# Antibody Fv variants against a DUF4404 family protein

The target was a DUF4404 family protein from Longispora fulva, possibly a single domain of it.

Target sequence: MGLSLLSLEPPPKEIMMSARELHESLDDLREQVDDDPGLSAEDHDAVGELFEACQALLESRPQEDTLVERAEALVERFEVEHPAVAASVHQVAQALINMGV

Starting Fv, with the heavy chain (HC) and light chain (LC) each numbered sequentially: VH: DVQLQESGPSLVKPSQTLSLTCSVTGDSITSKGWSWIRKFPGNRLEYMGYVFKNGQVAYNPSLKSRISITRDTSKNQYYLDLNSVTTEDTATYYCANKHLEYWGQGTLVTVSA VL: DIVLTQSPATLSVTPGNSVSLSCRASQSVFTYLHWYQQKSHESPRLLIKFASELMSGIPSRFSGSGSGTDFTLSINSVETEDFGMYFCQQSRGNEFTFGGGTKLEIK

Modelled complex:
């Protein structure tokens, strides 16, 4: 009875599910943005840039390494006046982290 | 299954107010945003405005002085009022949800003396 | 406001051939660009939302691509039921606009 030197645990479940988490988080963020009449044109543009970058990531296109930082900056942007939007952006940021971005 | 149906007059005289009703079935009017769109002769579409889930509105700036979108949650209906119409307002008017996934059948409104 | 220019204005095609329809925005709309089909005497039908997301129930011969200012609707192997008007629409911010449309007709 011996231990295998190649006995490896499966990858964490959260890694295998993180692309699905990103899809769901982006859908939630679209809903929160849609429901908030107080977003400025600049707010819509800032979120639009995040959507564009995340959509490119999901299509396996090259990304800059700063995507999580950009998402976290949006959390700070929205957390006081648009807390539901901020919570949704936070979920996007967390999904990106779980994907190893 | 969300369904929308426009109702109102098919003929309006210049300078009057065009008033249309959209009846929504299959969903609560407070669960979504709702919009009005029109199609002119010659196949040009114009997004007129919409009402958010919370009742606030956003209007096309070109119509902002003449347009009003309101709703009645007890009837599950929302409304378009367009003031001071001219013959240039002759169009087929559609109601739809904000994201334009569900459309009414459209109603032709002619503005003529 | 953001002007959407669709080209060509009219596209004549023999069924079975593939086509691409263009929509160009006067300024970036990111991925806030949507495609509609309208056949004679019908209401518009949403085909594609957010540049490339095919709506449920729309045939897979339809696809969309692009971001920023240049967008394309592609129809692989056009069928007779596909003839009609095609419109793009942008939803950047609160001031939504439509393109002028492309008429797809039988050659």
């Amino acid at each position: 009875m011996g231990l295998s030197l190649l006995s490896l645990e499966p990858p964490p479940k959260e890694i295998m599910m993180s692309a699905r988490e990103l899809h769901e988080s982006l859908d939630d963020l679209r809903e929160q943005v849609d429901d908030d009449p107080g977003l400025s044109a600049e707010d819509h543009d800032a979120v639009g840039e995040l959507f564009e970058a995340c959509q490119a990531l999901l299509e396996s296109r090259p990304q800059e390494d700063t995507l999580v930082e950009r998402a976290e900056a949006l959390v700070e942007r929205f957390e006081v006046e648009h807390p539901a939007v901020a919570a949704s952006v936070h979920q996007v940021a967390q999904a990106l982290i779980n994907m190893g971005v | 299954d969300v369904q929308l149906q426009e109702s109102g007059p098919s003929l309006v005289k210049p300078s009057q107010t065009l008033s249309l009703t959209c009846s929504v079935t299959g969903d609560s009017i407070t669960s979504k945003g709702w919009s009005w769109i029109r199609k002119f002769p010659g196949n040009r579409l114009e997004y007129m405005g919409y009402v958010f889930k919370n009742g606030q509105v956003a209007y096309n700036p070109s119509l902002k002085s003449r347009i009003s979108i309101t709703r009645d949650t007890s009837k599950n209906q929302y409304y378009l009022d367009l003031n001071s119409v001219t013959t240039e307002d002759t169009a087929t008017y559609y109601c739809a949800n904000k994201h334009l996934e569900y459309w009414g059948q459209g109603t032709l409104v002619t503005v003529s003396a | 406001d953001i002007v959407l220019t669709q080209s060509p204005a009219t596209l004549s095609v023999t069924p079975g051939n593939s086509v691409s329809l263009s929509c160009r925005a006067s300024q970036s709309v990111f991925t806030y660009l949507h495609w509609y089909q309208q056949k004679s005497h019908e209401s518009p039908r949403l085909l594609i939302k957010f540049a490339s997301e095919l709506m449920s129930g729309i045939p897979s011969r339809f696809s969309g691509s692009g971001s920023g200012t240049d967008f394309t609707l592609s129809i692989n192997s056009v069928e007779t039921e596909d003839f009609g008007m095609y419109f793009c629409q942008q939803s950047r911010g609160n001031e939504f606009t439509f393109g002028g449309g492309t008429k797809l007709e039988i050659k």

All structures and effects here are computed, with each variant judged by a structure prediction model's interface score rather than by experiment.

## The light-chain loops along the target's H44 to Q55 helix

The first variant placed LC G93I in CDR-L3 of the starting design, which served as the template. The glycine had only grazed target H44. The substitution was predicted to destabilize the complex, and the template stayed. The isoleucine found no lasting partner, and HC F52 lost its contact with target D36. A branched side chain restricts a loop far more than glycine does, so it may have imposed strain with nothing in return.

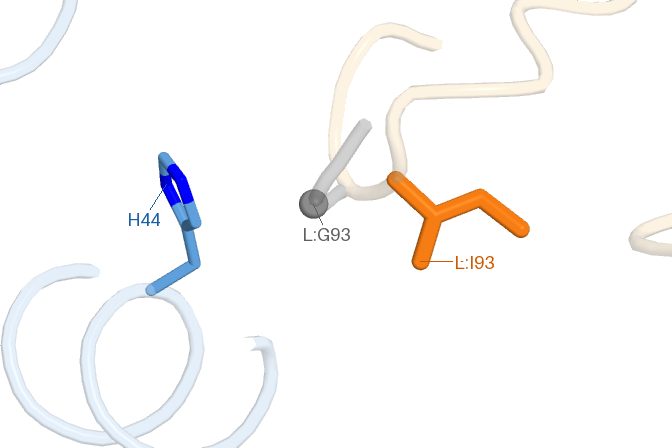
LC G93I near target H44, with the old side chain in gray, the new one in orange and target residues in blue. These views use one predicted model apiece and draw its polar contacts as dashes; some don't hold up in repeat predictions, and the text doesn't count them.

LC F30L + T31S + E53Q involved both CDR-L1 and CDR-L2. LC F30 had lain across target D45, G48, E49 and E52, LC T31 had rested on target E52, and LC E53 had formed a salt bridge with target R30. This variant was inferior by the score and was dropped. The leucine no longer reached target E52, the serine hardly did, and the glutamine made a hydrogen bond to target Q55 in place of the salt bridge. Thinner coverage of the helix, the missing charge pair or both could have been responsible.

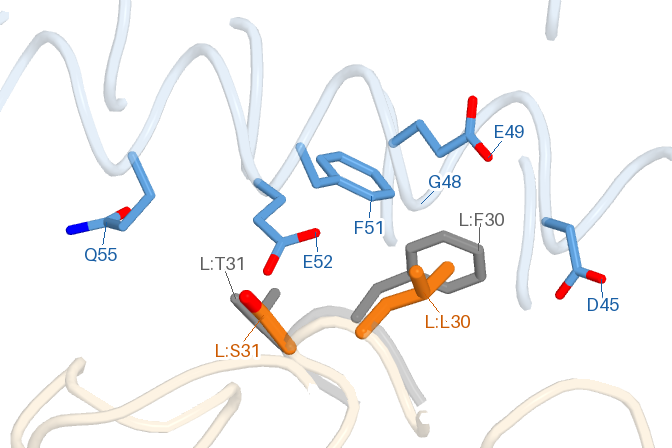
LC F30L and T31S with target D45, G48, E49, F51, E52 and Q55.

LC F30P + Y32F + E53I again replaced the ring lying along the helix and the partner of target R30. It also altered LC Y32, which had packed against target G48 and F51 and hydrogen-bonded to the backbone of target H44 and G48. The combination was expected to hurt and was not kept. Proline touched only target G48. Phenylalanine packed against target H44, G48 and F51 without the hydrogen bonds, and isoleucine merely brushed target D27. A helical glycine leaves a shallow hollow that a flat ring can cover, so proline was probably a poor stand-in at LC 30, though its share of the loss was not isolated.

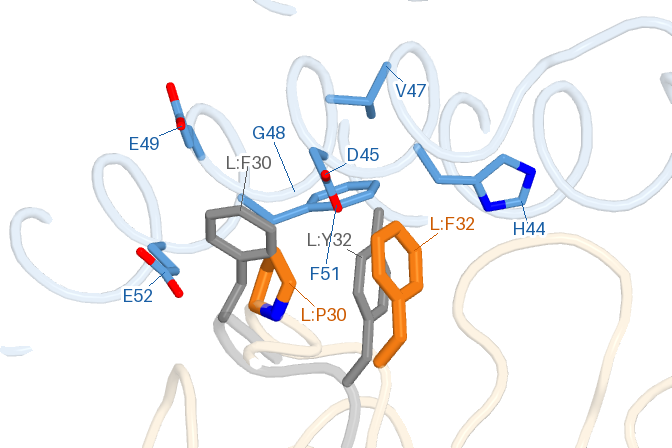
LC Y32F and F30P with target H44, D45, V47, G48, E49, F51 and E52.

LC Y32H changed that tyrosine alone, putting a smaller ring where it had met target H44, G48 and F51. The score was essentially unchanged, and the template remained. Histidine retained only the packing on target F51. Elsewhere, HC F52 took over from HC K98 in packing against target D34, and LC S52 lost its hydrogen bond to target Q55. The tyrosine's hydrogen bonds thus appeared dispensable, perhaps because an exposed helix backbone is already satisfied by its own bonds and by water.

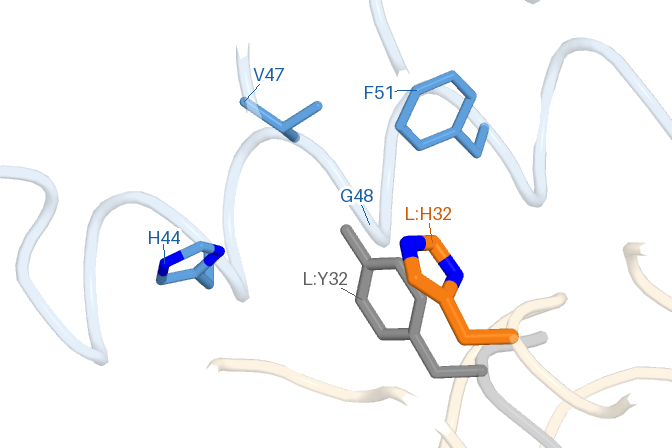
LC Y32H with target H44, V47, G48 and F51.

## CDR-L2 and the region between target R30 and F51

LC F50M replaced a phenylalanine that had leaned on target R30 while its backbone hydrogen-bonded to target Q55. This substitution was predicted to stabilize the complex, and the variant became the template. Methionine touched both target R30 and F51, LC H34 gained a hydrogen bond to target R30, and LC Y32 added packing on target H44. On the heavy-chain side, HC F52 shifted from target D36 to D35, and HC K98 lost its salt bridge and packing with target D34. The flexible, nonpolar methionine probably fitted between the arginine's stem and the target's aromatic ring better than a rigid ring could.

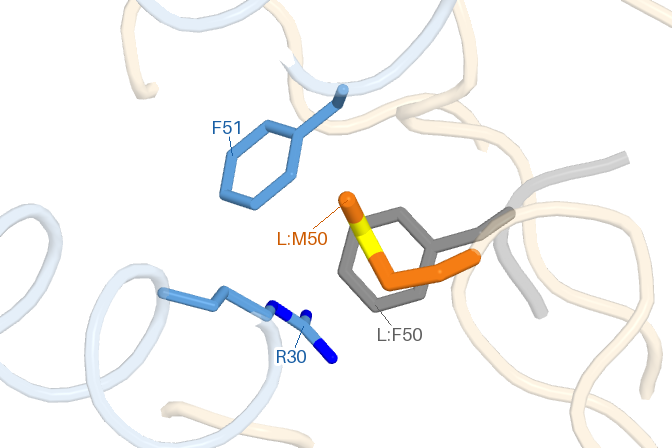
LC F50M with target R30 and F51.

## The acidic patches around target D34 and D45

HC F52R + LC T31D + LC R92H spanned the interface. In the template, HC F52 sat against target D35 and P37, LC T31 met target E52 and Q55, and LC R92 paired with target D45. The variant was far inferior by the score and was discarded. It could not be placed reliably on the target, so no new contacts could be read. Chemistry suggested several causes: an aspartate beside target E52 would be repelled, a mostly neutral histidine would pair weakly with target D45, and arginine would remove the aromatic ring from beside target P37.

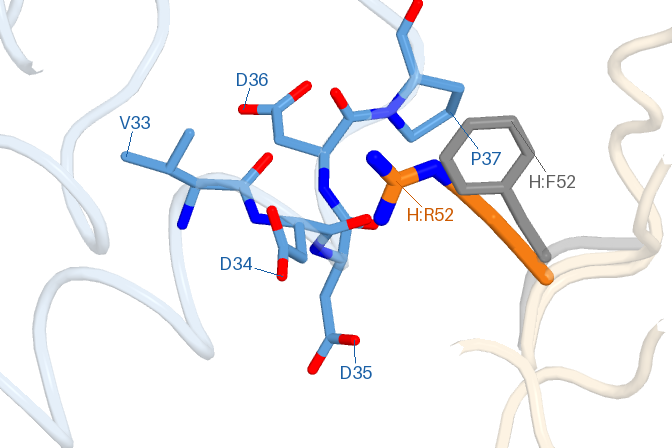
HC F52R, overlaid on the earlier design's pose, with target V33, D34, D35, D36 and P37.

In CDR-H3, HC H99R exchanged a histidine that had packed against target R30 and D34 and hydrogen-bonded to the latter. It was expected neither to help nor to hurt, so the template kept histidine. Arginine formed salt bridges with target D34 and D35 and packed along target R30, E31 and D34. These contacts looked favorable and did not explain the flat result. Surface salt bridges can yield little once the cost of shedding water and ordering a long side chain is paid.

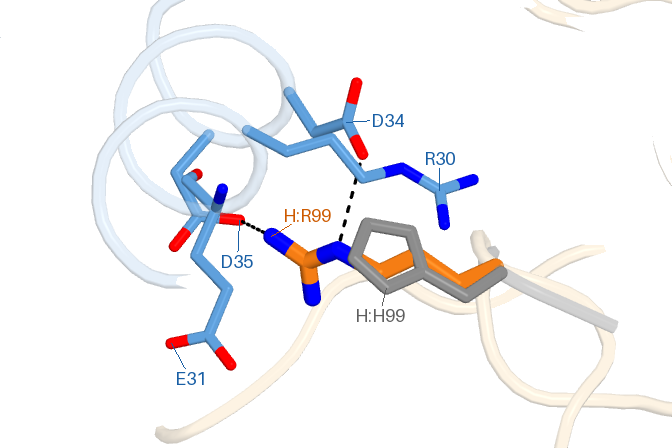
HC H99R with target R30, E31, D34 and D35.

LC M50F + S52G + R92W restored the original phenylalanine where methionine had touched target R30 and F51. It also removed LC S52, then only lightly touching target Q55, and the arginine paired with target D45. Strong destabilization was predicted, and the variant was set aside. The model found no convincing binding arrangement. Phenylalanine at LC 50 had been compatible with a defined complex earlier, so the reversion alone was an unlikely explanation. Both variants lacking LC R92 fared very badly, which hinted that its salt bridge mattered, although each carried other changes.

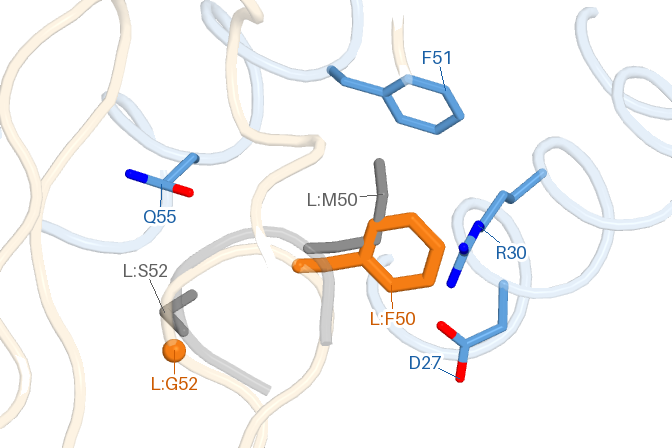
LC M50F and S52G, superimposed on the earlier design's pose, with target D27, R30, F51 and Q55.

## The heavy-chain loops beside target D34 to P37

HC F52P + LC A51S + LC S91G replaced the CDR-H2 ring on target D35 and P37, along with two marginal residues: LC A51, just within reach of target Q55, and LC S91, just within reach of target R30. By the score, the result was inferior to the template, which was retained. Neither the proline nor the glycine held a consistent contact, the new serine remained peripheral, and HC Q56 came away from target P37. Aromatic rings pack well against proline, so losing the hold on this target loop was a plausible cause, though the light-chain changes may have contributed.

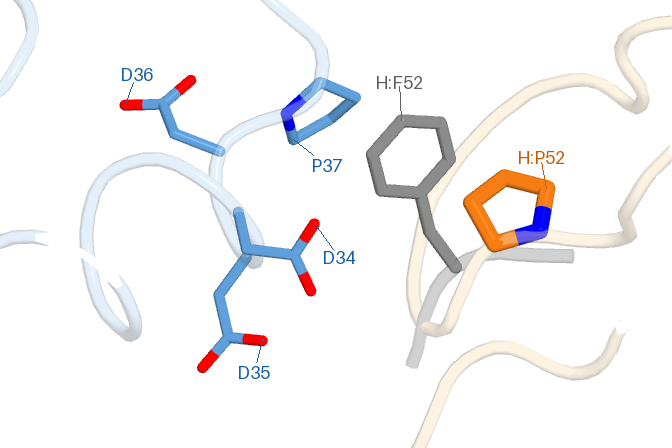
HC F52P with target D34, D35, D36 and P37.

The next variant was HC Q56Y + HC H99E + LC S52T. HC Q56 had packed on target P37, HC H99 had engaged target R30 and D34, and LC S52 had skimmed target Q55. Together the substitutions were expected to hurt, and none was carried forward. Tyrosine preserved the contact with target P37, and threonine packed against target Q55. The glutamate, however, sat close to target D34 and D35, making repulsion between like charges the likeliest explanation.

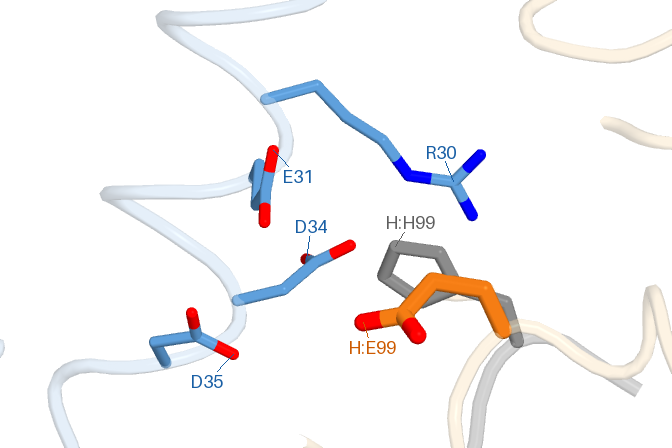
HC H99E with target R30, E31, D34 and D35.

## CDR-L1 and CDR-H3 across the two helices

LC T31S removed a methyl group from a threonine that had rested against target E52 and Q55. The predicted stability of the complex hardly moved, and the template was left alone. Serine touched target F51 and hydrogen-bonded to target Q55, while LC Y32 stopped packing on target H44. Either small hydroxyl side chain seemed to suit this site, suggesting that the same substitution had not been the main liability in LC F30L + T31S + E53Q.

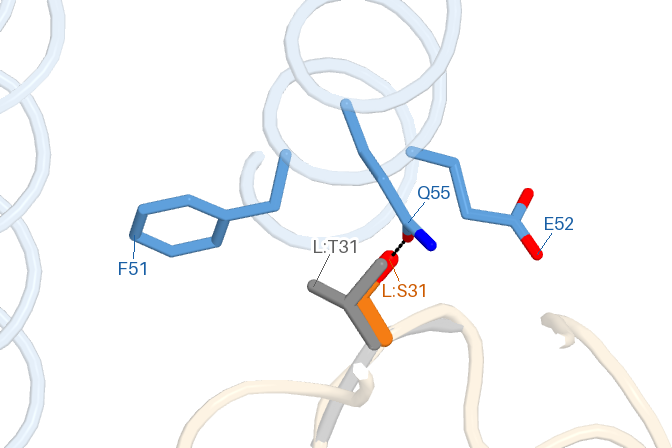
LC T31S with target F51, E52 and Q55.

HC H99R + LC T31S + LC Y32L joined two previously tested substitutions to a new one. The histidine had contacted target R30 and D34, the threonine target E52 and Q55, and the tyrosine target H44, G48 and F51. This combination was superior by the score and became the template.

The arginine now formed salt bridges with target D27 and D34 and packed on target R30 and D34, despite sharing the positive charge of R30. Leucine touched only target F51, and the serine made just glancing contacts. LC S52 gained a hydrogen bond to target E59, and LC E53 no longer lay near the like-charged target D27. The smaller CDR-L1 side chains may have let the Fv settle into a better charge match. The arginine and serine had each been neutral alone, but leucine was never tested by itself, so the gain belonged to the set.

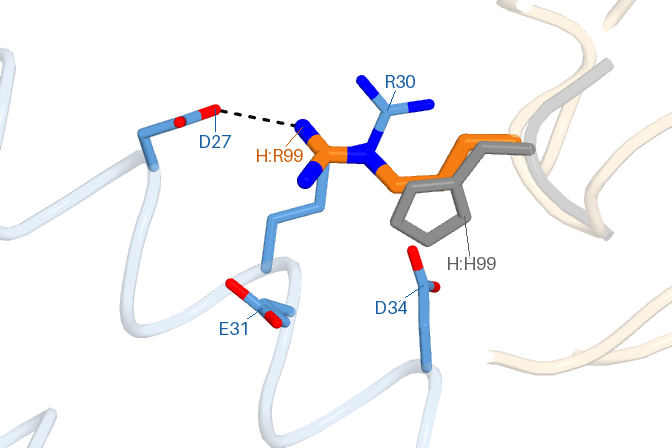
HC H99R with target D27, R30, E31 and D34.

## The edges and center of the binding site

HC K53R + LC F30I + LC G93Q altered the CDR-H2 lysine that packed against and paired with target D35, the ring over target D45, G48, E49 and E52, and the glycine near target H44. The variant was expected to hurt severely and was rejected. No dependable complex emerged from the modelling. Since arginine conserved the lysine's charge, suspicion fell more on the light chain, where earlier variants replacing LC F30 or G93 had also lost ground.

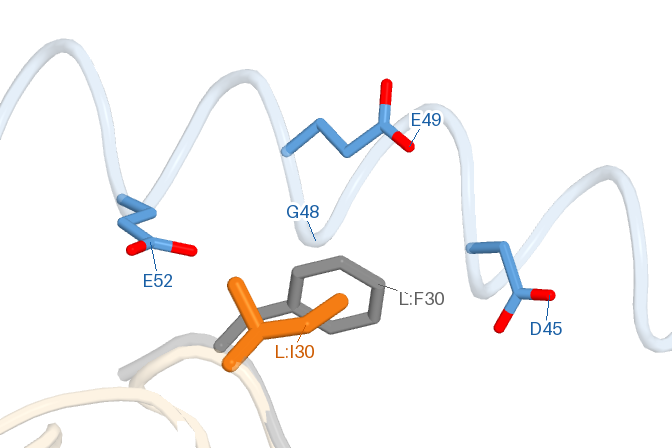
LC F30I with target D45, G48, E49 and E52.

In HC F52G + HC Q56M + LC H34Y, the outgoing phenylalanine had covered target D35, D36 and P37, the glutamine had touched target P37, and the histidine had hydrogen-bonded to target R30. A large destabilization was predicted, so the template stood. The Fv's position on the target was too uncertain to assign contacts. Glycine would have left the target loop largely uncovered, and the bulkier tyrosine may have crowded target R30, but these effects could not be separated.

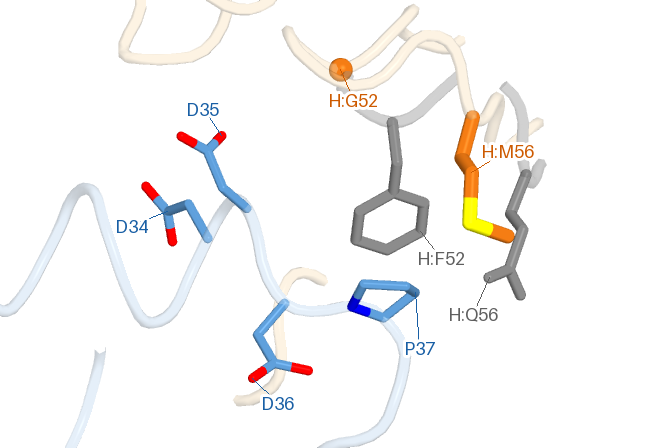
HC F52G and Q56M with target D34, D35, D36 and P37.

HC K53D + HC R99E + LC K49N changed residues that all formed salt bridges: HC K53 with target D35, HC R99 with target D27 and D34, and the framework residue LC K49 with target D27. The score placed this variant far below the template, and it was not adopted. The prediction did not settle on a trustworthy pose. Reversing two positive charges and neutralizing another probably turned attraction to this acidic surface into repulsion, consistent with the earlier variant carrying HC H99E.

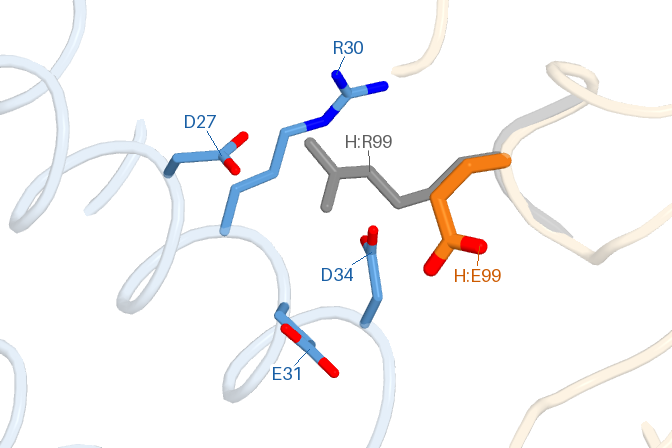
HC R99E, laid over the earlier design's pose, with target D27, R30, E31 and D34.

## The complex as a whole

The best design carried HC H99R + LC T31S + LC Y32L + LC F50M. It was far superior to the starting Fv by the score, although its predicted interface was only moderately confident.

Its sequence was: VH: DVQLQESGPSLVKPSQTLSLTCSVTGDSITSKGWSWIRKFPGNRLEYMGYVFKNGQVAYNPSLKSRISITRDTSKNQYYLDLNSVTTEDTATYYCANKRLEYWGQGTLVTVSA VL: DIVLTQSPATLSVTPGNSVSLSCRASQSVFSLLHWYQQKSHESPRLLIKMASELMSGIPSRFSGSGSGTDFTLSINSVETEDFGMYFCQQSRGNEFTFGGGTKLEIK

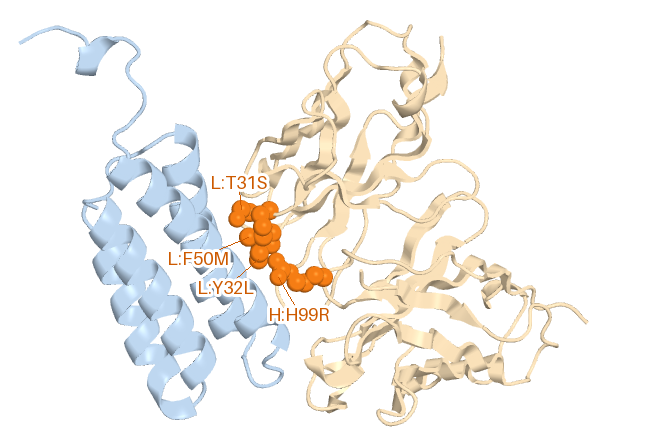
The whole final complex, with the target in pale blue, the binder in pale orange and side chains that differ from the start as orange spheres.

## What the target wants from a binder

The predictions favored positive side chains facing the target's aspartates: HC K53 at D35, HC K98 at D34, HC R99 at D27 and D34, LC K49 at D27, and LC R92 at D45. Extra salt bridges were no guarantee, as arginine at HC 99 was neutral alone and appeared in a gain only alongside the CDR-L1 changes.

At the center, they favored a flexible nonpolar residue at LC 50, where methionine against target R30 and F51 gave the only gain traced to a single substitution. LC 32 accepted smaller side chains that still reached target F51, and LC 31 accepted serine or threonine. Polar support came from LC H34 at target R30, LC S52 at target E59, and LC S67 and the LC G68 backbone at target E52.

At the edges, the predictions favored keeping aromatic rings at LC 30, over target G48 and its neighbors, and at HC 52, against target D35 to P37, with HC Q56 alongside. Every variant replacing either ring was inferior, though always in company with other substitutions. The predictions also argued against larger residues in place of LC G93, against giving up the basic residues, and against placing acidic side chains opposite target D34 and D35.